Side-chain substitutions in an antibody Fv designed against an acyl carrier protein

The target is an acyl carrier protein, or possibly one domain of it, from an unclassified Streptomyces. The site is largely helical, with adjoining loops, and mixes hydrophobic side chains with many acidic ones.

Target sequence: MDPIFSTVVTCLHKVLAREVPIEPETSIISDLGLDSLQMIELLLTVEDALQVELDFENMDMDCLESVDAFCRFVSTKG

Starting Fv: VH: EVQLVQSGAEVKKPGESLKISCKGSGYSFTSSLLGWVRQMPGKGLEWMGIILPSESITRYSPSFQGQVTISADKSISTAYLQWSSLKASDTAMYYCARLISEETGKAFWGQGTLVTVSS VL: DIQMTQSPSSLSASVGDRVTITCRASQSVLFFLNWYQQKPGKAPKLLIYAKTKLGSGVPSRFSGSGSGTDFTLTISSLQPEDFATYYCQQLRTRQWTFGQGTKVEVK

A model of the two together, with the target as the first chain:
């Protein structure tokens, strides 16, 4: 099991305040429907959980098209 | 009704400590981001930092990192902004602000706490 | 760090005028942009969030538009209660940066 993926899923569940099925292909924007504040909450929560500083300024919104893409963004910026 | 009520105005001398408060009501305090904003006399708005109380996560503006402490007491739905040693340059109005999801279309600001630091 | 530059710094206008205020970000903030109104001695009030969305209870004469770096607040017909200072704010980063403000004064 990829520890980044499992951590991201946990963070998403916290931000959504519900336990929904999440797959690598699940879209954070269109399937989960995070709004702009929830996206900031997700990023902060992931930074804290992984003890990394994510590069918000250079984050491409395409990385939110799937959980897998977001995990790649997280892994390359950690 | 959502409200952010801040503690009253303060008059202090340089070198004194200070802790001001922001009490939230009418919403889930712990699950909402709350920020602190400074406004120096005659100047614009400057964000200082944010807190997500449910996760005890804080983040500071680089200009304020190490200069202030942001904290919260979840049991009384209150956020704090604290200085260990005030400077005359800390004279300003301080606001707390609650950002809320786009679905509600609302943001809430406290009424402000005027802090005056003079010798 | 993302810099937010507003223009103009101040303007004079009459009731009924169309007022346009611009805000430029040093890099894209996508749709993570808010506009606030502040009157002297009062806390700021949200007008526009997510670039174009009208805040709850905000009159429809206010509108937001723009791209990822260039944003506009428009007041279609200025009312007496609209004389105030206006701020843009980006929320894309953890550094919730404000523009320096635009003061709208009575002509």
């Amino acid at each position: 099991m990829d520890p980044i993926f499992s951590t991201v899923v946990t963070c998403l569940h916290k931000v959504l305040a519900r336990e929904v099925p999440i797959e690598p292909e699940t879209s954070i924007i269109s399937d989960l429907g995070l709004d702009s504040l929830q996206m900031i909450e997700l990023l902060l929560t992931v930074e804290d959980a992984l003890q990394v500083e994510l590069d918000f300024e250079n984050m491409d919104m395409d990385c939110l098209e799937s959980v897998d893409a977001f995990c790649r963004f997280v892994s390359t910026k950690g | 009704e959502v409200q952010l009520v801040q503690s009253g105005a303060e008059v202090k001398k340089p070198g004194e400590s200070l802790k001001i408060s922001c009490k939230g009501s009418g919403y889930s305090f712990t699950s909402s981001l709350l920020g602190w904003v400074r406004q120096m006399p005659g100047k614009g708005l400057e964000w200082m930092g944010i807190i997500l109380p449910s996760e005890s996560i804080t983040r500071y503006s680089p200009s304020f990192q190490g200069q202030v402490t942001i904290s919260a007491d979840k049991s009384i739905s209150t956020a704090y902004l604290q200085w260990s040693s005030l400077k005359a340059s800390d004279t300003a109005m301080y606001y707390c602000a609650r950002l809320i999801s786009e679905e509600t279309g609302k943001a809430f600001w406290g009424q402000g706490t005027l802090v005056t630091v003079s010798s | 760090d993302i810099q937010m530059t507003q223009s103009p710094s101040s303007l004079s206008a009459s009731v009924g005028d169309r007022v346009t205020i611009t805000c430029r970000a040093s890099q894209s903030v996508l749709f993570f942009l808010n506009w606030y109104q502040q009157k002297p001695g009062k806390a700021p009030k949200l007008l526009i969030y997510a670039k174009t969305k009208l805040g709850s209870g905000v009159p429809s004469r206010f509108s937001g538009s723009g791209s990822g770096t260039d944003f506009t607040l428009t007041i279609s017909s200025l009312q007496p209660e609209d004389f105030a200072t206006y701020y843009c704010q980006q929320l894309r980063t953890r550094q919730w940066t404000f523009g320096q403000g635009t003061k709208v004064e009575v002509k």

Heavy- and light-chain residues carry the prefixes H: and L:, target residues carry none, and numbering is sequential along each chain. All structures and binding effects are computed, and however plausible, none has been measured. Each round is compared with the parent sequence, the best design up to that point. The starting Fv has no reliably modelled position on the target.

Round 1. L:L91R replaces a CDR-L3 leucine, whose contacts are undefined, with a long, positively charged side chain. The substitution is predicted to weaken binding and is discarded. The variant also lacks a reliable pose, so no contact explains the result.

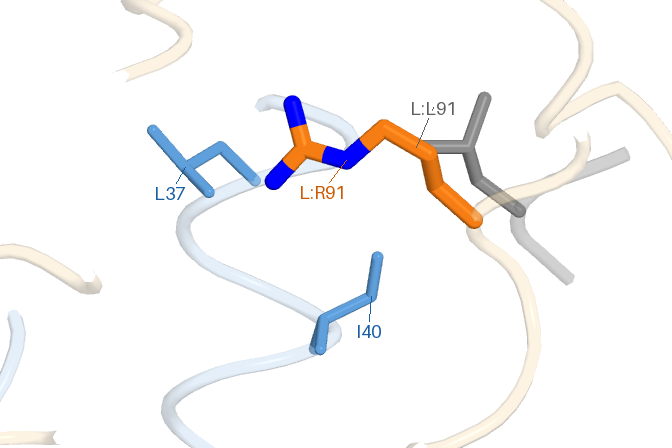
L:L91R near target L37 and I40, with the old side chain in gray, the new one in orange and target residues in blue. The close-ups each come from a single predicted structure, whose polar contacts are dashed; the text goes by what most predictions agree on, which may be fewer bonds.

Round 2. H:I57Q/L:L30V makes a CDR-H2 isoleucine polar and shortens a CDR-L1 leucine, neither of which has assignable contacts. The modelled interaction gets weaker, and the parent sequence stays. Both substitutions reduce hydrophobic surface, but with the docking still uncertain, that is only a possible cause.

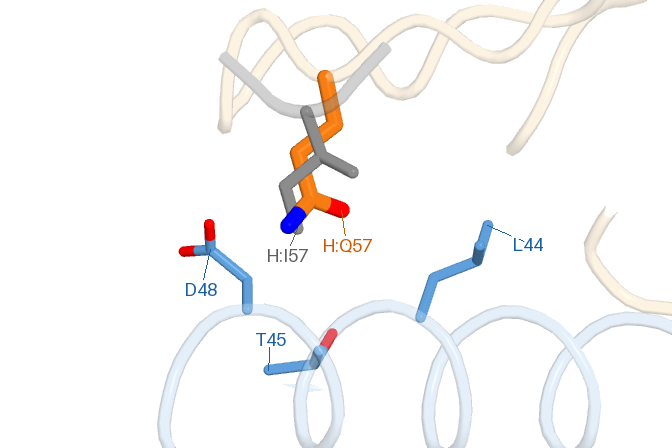
H:I57Q with target L44, T45 and D48.

Round 3. H:I100R/L:T93D puts a positive charge in CDR-H3 and a negative one in CDR-L3, at positions with no established partners. Predicted affinity is essentially unchanged, and the pair is not kept. The Fv still has no dependable placement from which to judge either charge.

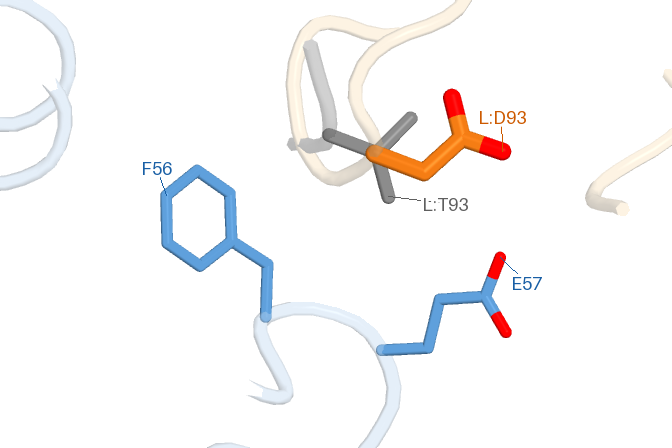
L:T93D beside target F56 and E57.

Round 4. H:I57H/L:F32Y places histidine in CDR-H2 and adds a hydroxyl to a CDR-L1 phenylalanine. What the old residues touch is unresolved. The pair is expected to reduce affinity and is dropped. No trustworthy pose emerges, although, as in round 2, the substitutions make hydrophobic positions more polar.

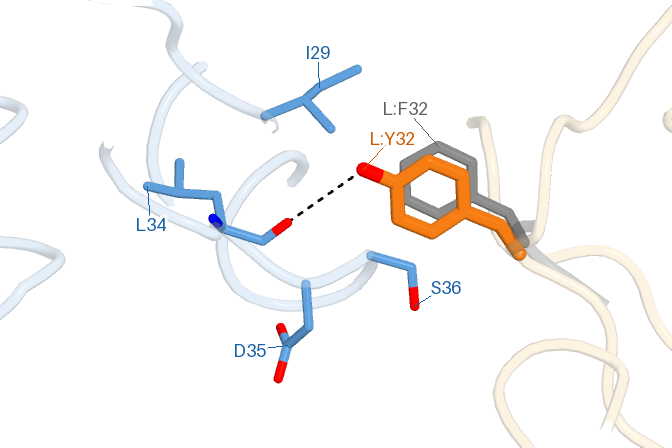
L:F32Y in superimposed models, with target I29, L34, D35 and S36.

Round 5. H:I50Y/L:L91W exchanges aliphatic residues in CDR-H2 and CDR-L3, both without defined contacts, for large aromatic ones. The modelled interaction is about as strong as before, so the parent sequence stands. The added bulk does not settle the Fv on the target.

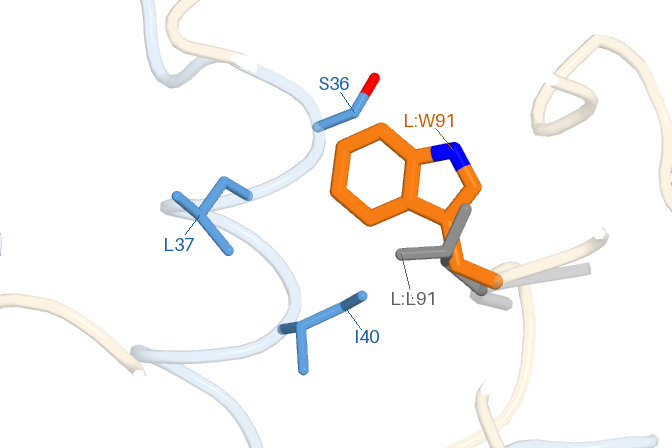
L:L91W with target S36, L37 and I40.

Round 6. H:T104P/L:R92L introduces proline in CDR-H3 and swaps a CDR-L3 arginine for leucine, again at positions with no assignable contacts. This pair is predicted to strengthen binding and is carried forward. Contacts can now be described: L:L92 brushes L43 and M59, while H:P104 has no persistent partner. Leucine probably suits these nonpolar neighbors better than arginine does, and proline may stiffen its loop, but the two effects cannot be separated.

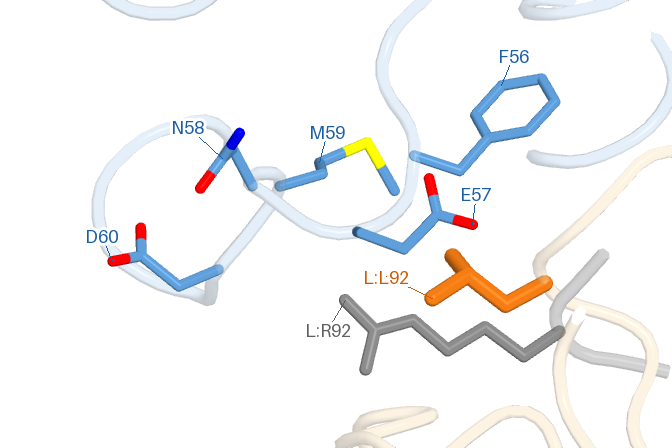
L:R92L beside the target stretch from F56 to D60.

Round 7. H:S101G/L:T93S trims a CDR-H3 serine that grazes D35 and Q38 and a CDR-L3 threonine that rests on F56. Predicted binding holds about level, and neither substitution is adopted here. The new residues make no steady target contact, but L:F32 gains packing against I40 and M59, which may offset the losses.

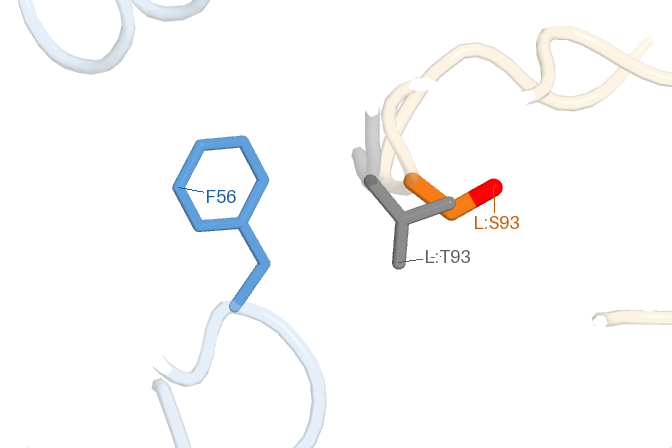
L:T93S next to target F56.

Round 8. H:L33I/L:T52D alters a CDR-H1 leucine that packs against I40 and a CDR-L2 threonine with no lasting target contact. The combination is expected to enhance affinity and enters the parent sequence. H:I33 reaches L37 as well as I40, and L:D1 gains a backbone hydrogen bond with E57, while L:D52 still has no partner. A better fit of isoleucine to the hydrophobic helix face is a plausible cause, though it is not tested alone.

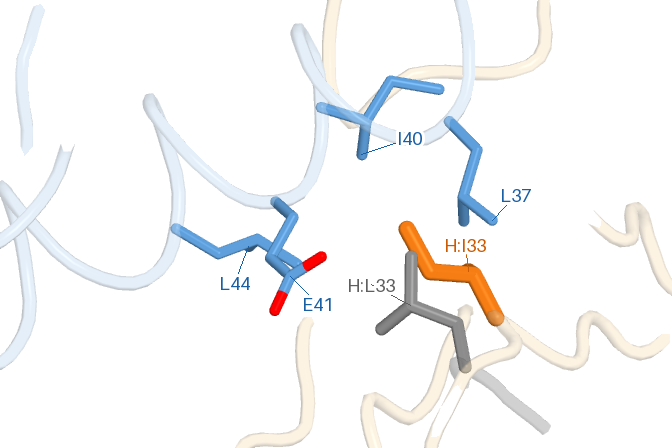
H:L33I with target L37, I40, E41 and L44.

Round 9. H:E102N replaces a CDR-H3 glutamate that makes no stable target contact with a shorter, neutral amide. The modelled interaction gets much stronger, and the substitution is retained. H:N102 only skims D35 and Q38, but the pose shifts. H:L99 now packs against L37 and H:P104 against D35, and H:S101 hydrogen-bonds to E41. In exchange, H:I33 leaves L37, and H:L52 and H:I57 leave L44. Removing a negative charge probably lets CDR-H3 settle between the acidic D35 and E41, so a residue can matter greatly while making little contact itself.

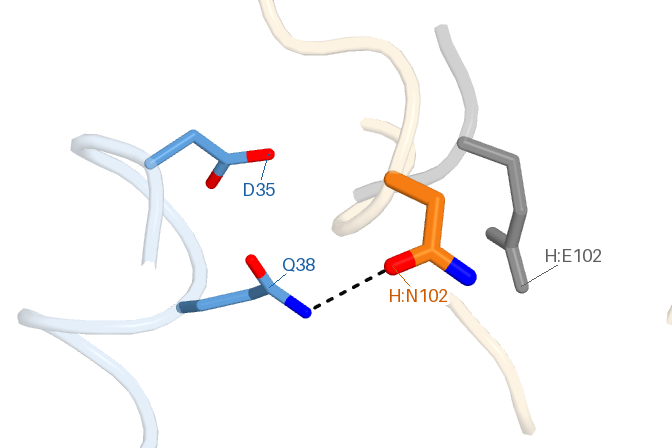
H:E102N in superimposed models, with target D35 and Q38.

Round 10. H:S101T/L:T93S adds a methyl group to the serine bonded to E41 and removes one from the threonine lying on F56. Affinity is predicted to rise, and both substitutions are kept. H:T101 preserves the hydrogen bond and also packs against L37, Q38 and E41, while L:S93 lies against E57. Elsewhere L:I2 meets E57, L:F32 meets M59, and H:R59 takes over from H:I50 in packing on L44. Because L:T93S brings no net gain alongside glycine in round 7, threonine's combination of hydroxyl and methyl is the likelier source, although the parent sequence differs between the two rounds.

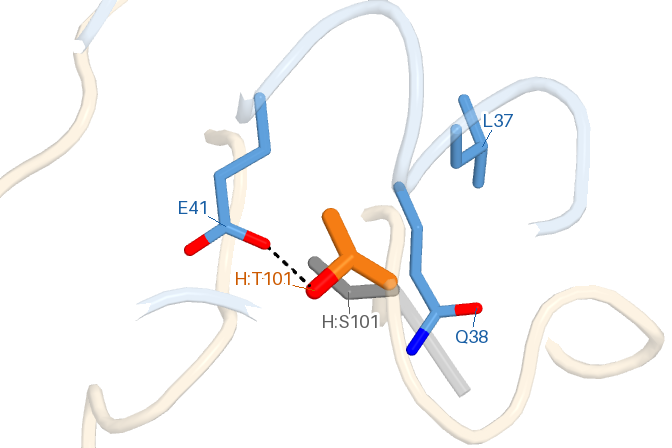
H:S101T with target L37, Q38 and E41.

Round 11. L:A50Y puts a large aromatic ring in place of a CDR-L2 alanine that lightly touches D35 and S36. The modelled interaction gets much weaker, and alanine stays. The variant can no longer be placed reliably on the target. The likely reason is that this position lies too close to the start of the target helix to accommodate tyrosine.

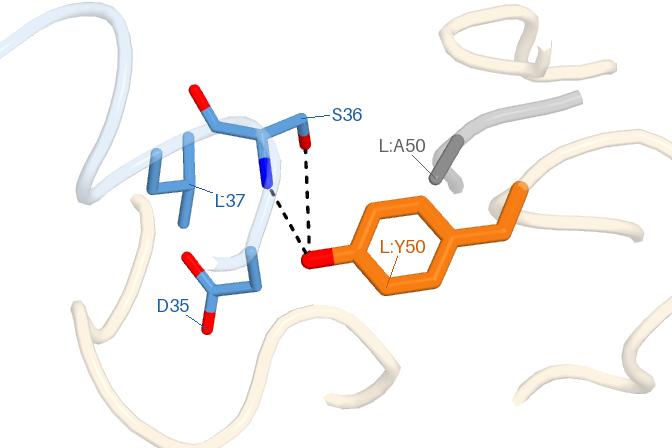
L:A50Y with target D35, S36 and L37.

Round 12. L:F31L/L:K53M changes a CDR-L1 phenylalanine packed against S36 and M61 and a CDR-L2 lysine that forms a salt bridge with D35. The pair is expected to reduce affinity sharply and is set aside. Neither new residue holds a target contact. H:T101 also loses L37, L:F32 loses M59, and L:S93 moves from E57 to F56. Leucine presumably lacks the ring's reach, and methionine cannot pair with a carboxylate, but the share of each in the loss is unknown.

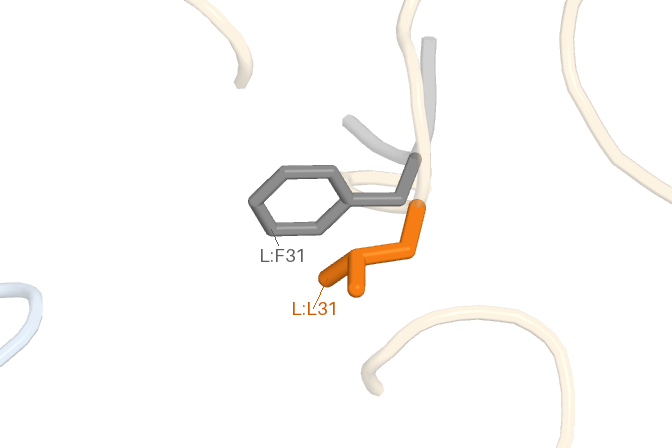
L:F31L in superimposed models, with no target residue close enough to be drawn.

Round 13. H:T101Y/L:Y49W enlarges the threonine that contacts L37, Q38 and E41, along with a framework tyrosine that just reaches D35. Binding is predicted to weaken greatly, leaving the parent sequence in place. H:Y101 packs only against E41, without the hydrogen bond. L:W49 presses on D35, but the salt bridge from L:K53 to D35 is gone, as is the contact of L:F32 with M59, and L:D1 comes near the like-charged E57. The larger rings seem to disturb a close fit, and either could be responsible.

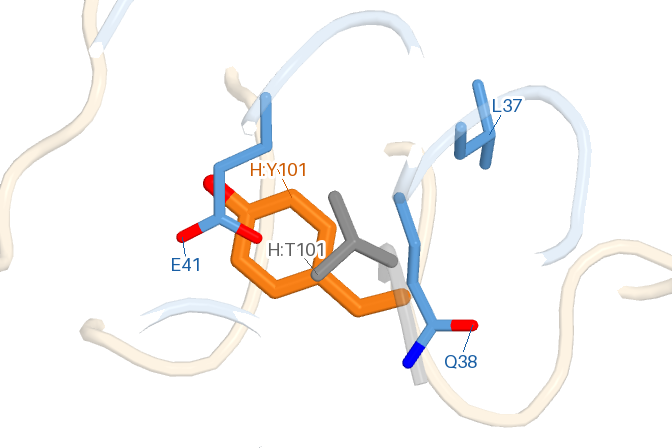
H:T101Y with target L37, Q38 and E41.

Round 14. H:L52I/H:I57W modifies two CDR-H2 residues, a leucine lying against E41 and an isoleucine lying against L44 and D48. The result is a far weaker modelled interaction, and the pair is not carried forward. H:I52 moves to L44, and H:W57 keeps the partners of the old isoleucine, while H:R59 loses L44 and H:T101 loses L37. Crowding around L44 may displace these neighbors, though the contacts only partly account for so large a drop.

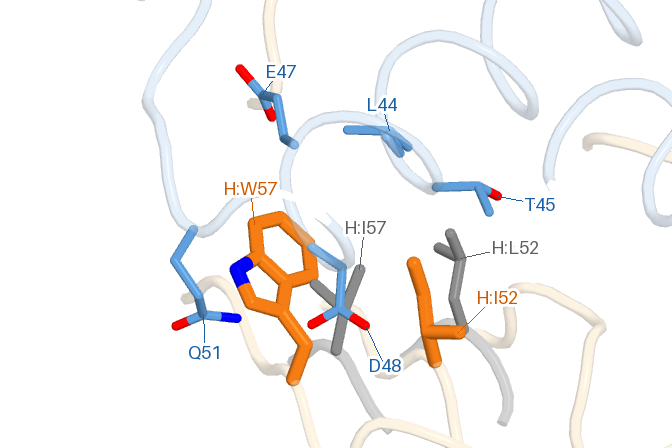
H:L52I/H:I57W in superimposed models, with target L44, T45, E47, D48 and Q51.

Round 15. H:T101R/L:Y49N puts arginine in place of the threonine that spans L37, Q38 and E41, and asparagine in place of the tyrosine at the edge of D35. A large loss of affinity is predicted, and the parent sequence is unchanged. H:R101 forms a salt bridge with E41, L:N49 hydrogen-bonds to D35 and S36, and H:I50 regains L44. However, position H:101 no longer packs against L37 or Q38, and L:K53 loses its salt bridge with D35. Round 13 shares these losses, which suggests that new polar contacts do not make up for them.

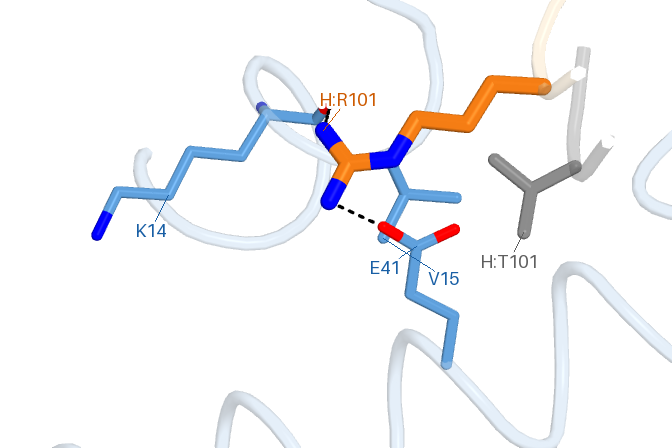
H:T101R in superimposed models, with target K14, V15 and E41.

Round 16. H:I50T/H:L52G shrinks two CDR-H2 residues, an isoleucine in marginal contact with L44 and a leucine packed against E41. The pair is expected to reduce affinity severely and is discarded. No dependable pose remains. Glycine removes the side chain that meets E41, and both substitutions may deprive the loop of internal support.

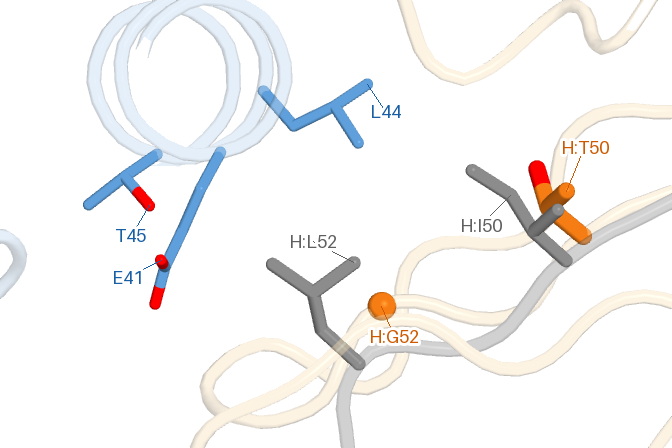
H:I50T/H:L52G in superimposed models, with target E41, L44 and T45.

The best design overall is that of round 10, which carries H:L33I/H:S101T/H:E102N/H:T104P and L:T52D/L:R92L/L:T93S. Its interface is modelled with confidence, and it is predicted to bind far more strongly than the starting Fv.

Final Fv: VH: EVQLVQSGAEVKKPGESLKISCKGSGYSFTSSILGWVRQMPGKGLEWMGIILPSESITRYSPSFQGQVTISADKSISTAYLQWSSLKASDTAMYYCARLITNEPGKAFWGQGTLVTVSS VL: DIQMTQSPSSLSASVGDRVTITCRASQSVLFFLNWYQQKPGKAPKLLIYAKDKLGSGVPSRFSGSGSGTDFTLTISSLQPEDFATYYCQQLLSRQWTFGQGTKVEVK

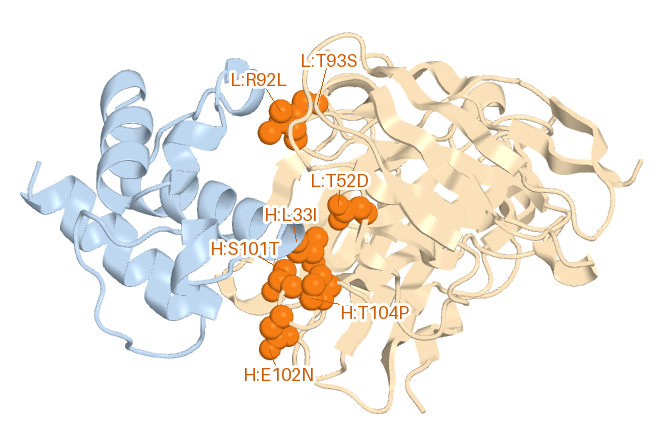
The final complex, with the target in pale blue, the Fv in pale orange and side chains that differ from the start as orange spheres.

The predictions favor hydrophobic side chains over the target's helix face and neighboring loop. H:L99 and H:P104 cover L37, L:L91 covers I40, and H:I57 covers L44. The rings of L:F31 and L:F32 together span S36, M39, I40, M59 and M61, while L:L30 meets D60 and M61, and L:L92 meets F56. Around this core, the models place complementary charges: L:K53 with D35, L:R94 with E47 and E53, H:R59 with E47, and H:E55 with K14. Of these pairs, only that of L:K53 is probed by substitution, and never alone.

Near L37, Q38 and E41, the predictions favor compact, neutral polar residues, namely threonine at H:101 to pack and hydrogen-bond at once, and asparagine in place of glutamate at H:102. They disfavor a bulky residue at L:50 and, less directly, arginine at L:91, whose leucine ends up against I40. From paired substitutions, and so with less certainty, they also argue against large side chains at H:101, shrinking L:F31, reshaping the aliphatic residues of CDR-H2 at H:52 and H:57, and any change that breaks the salt bridge to D35.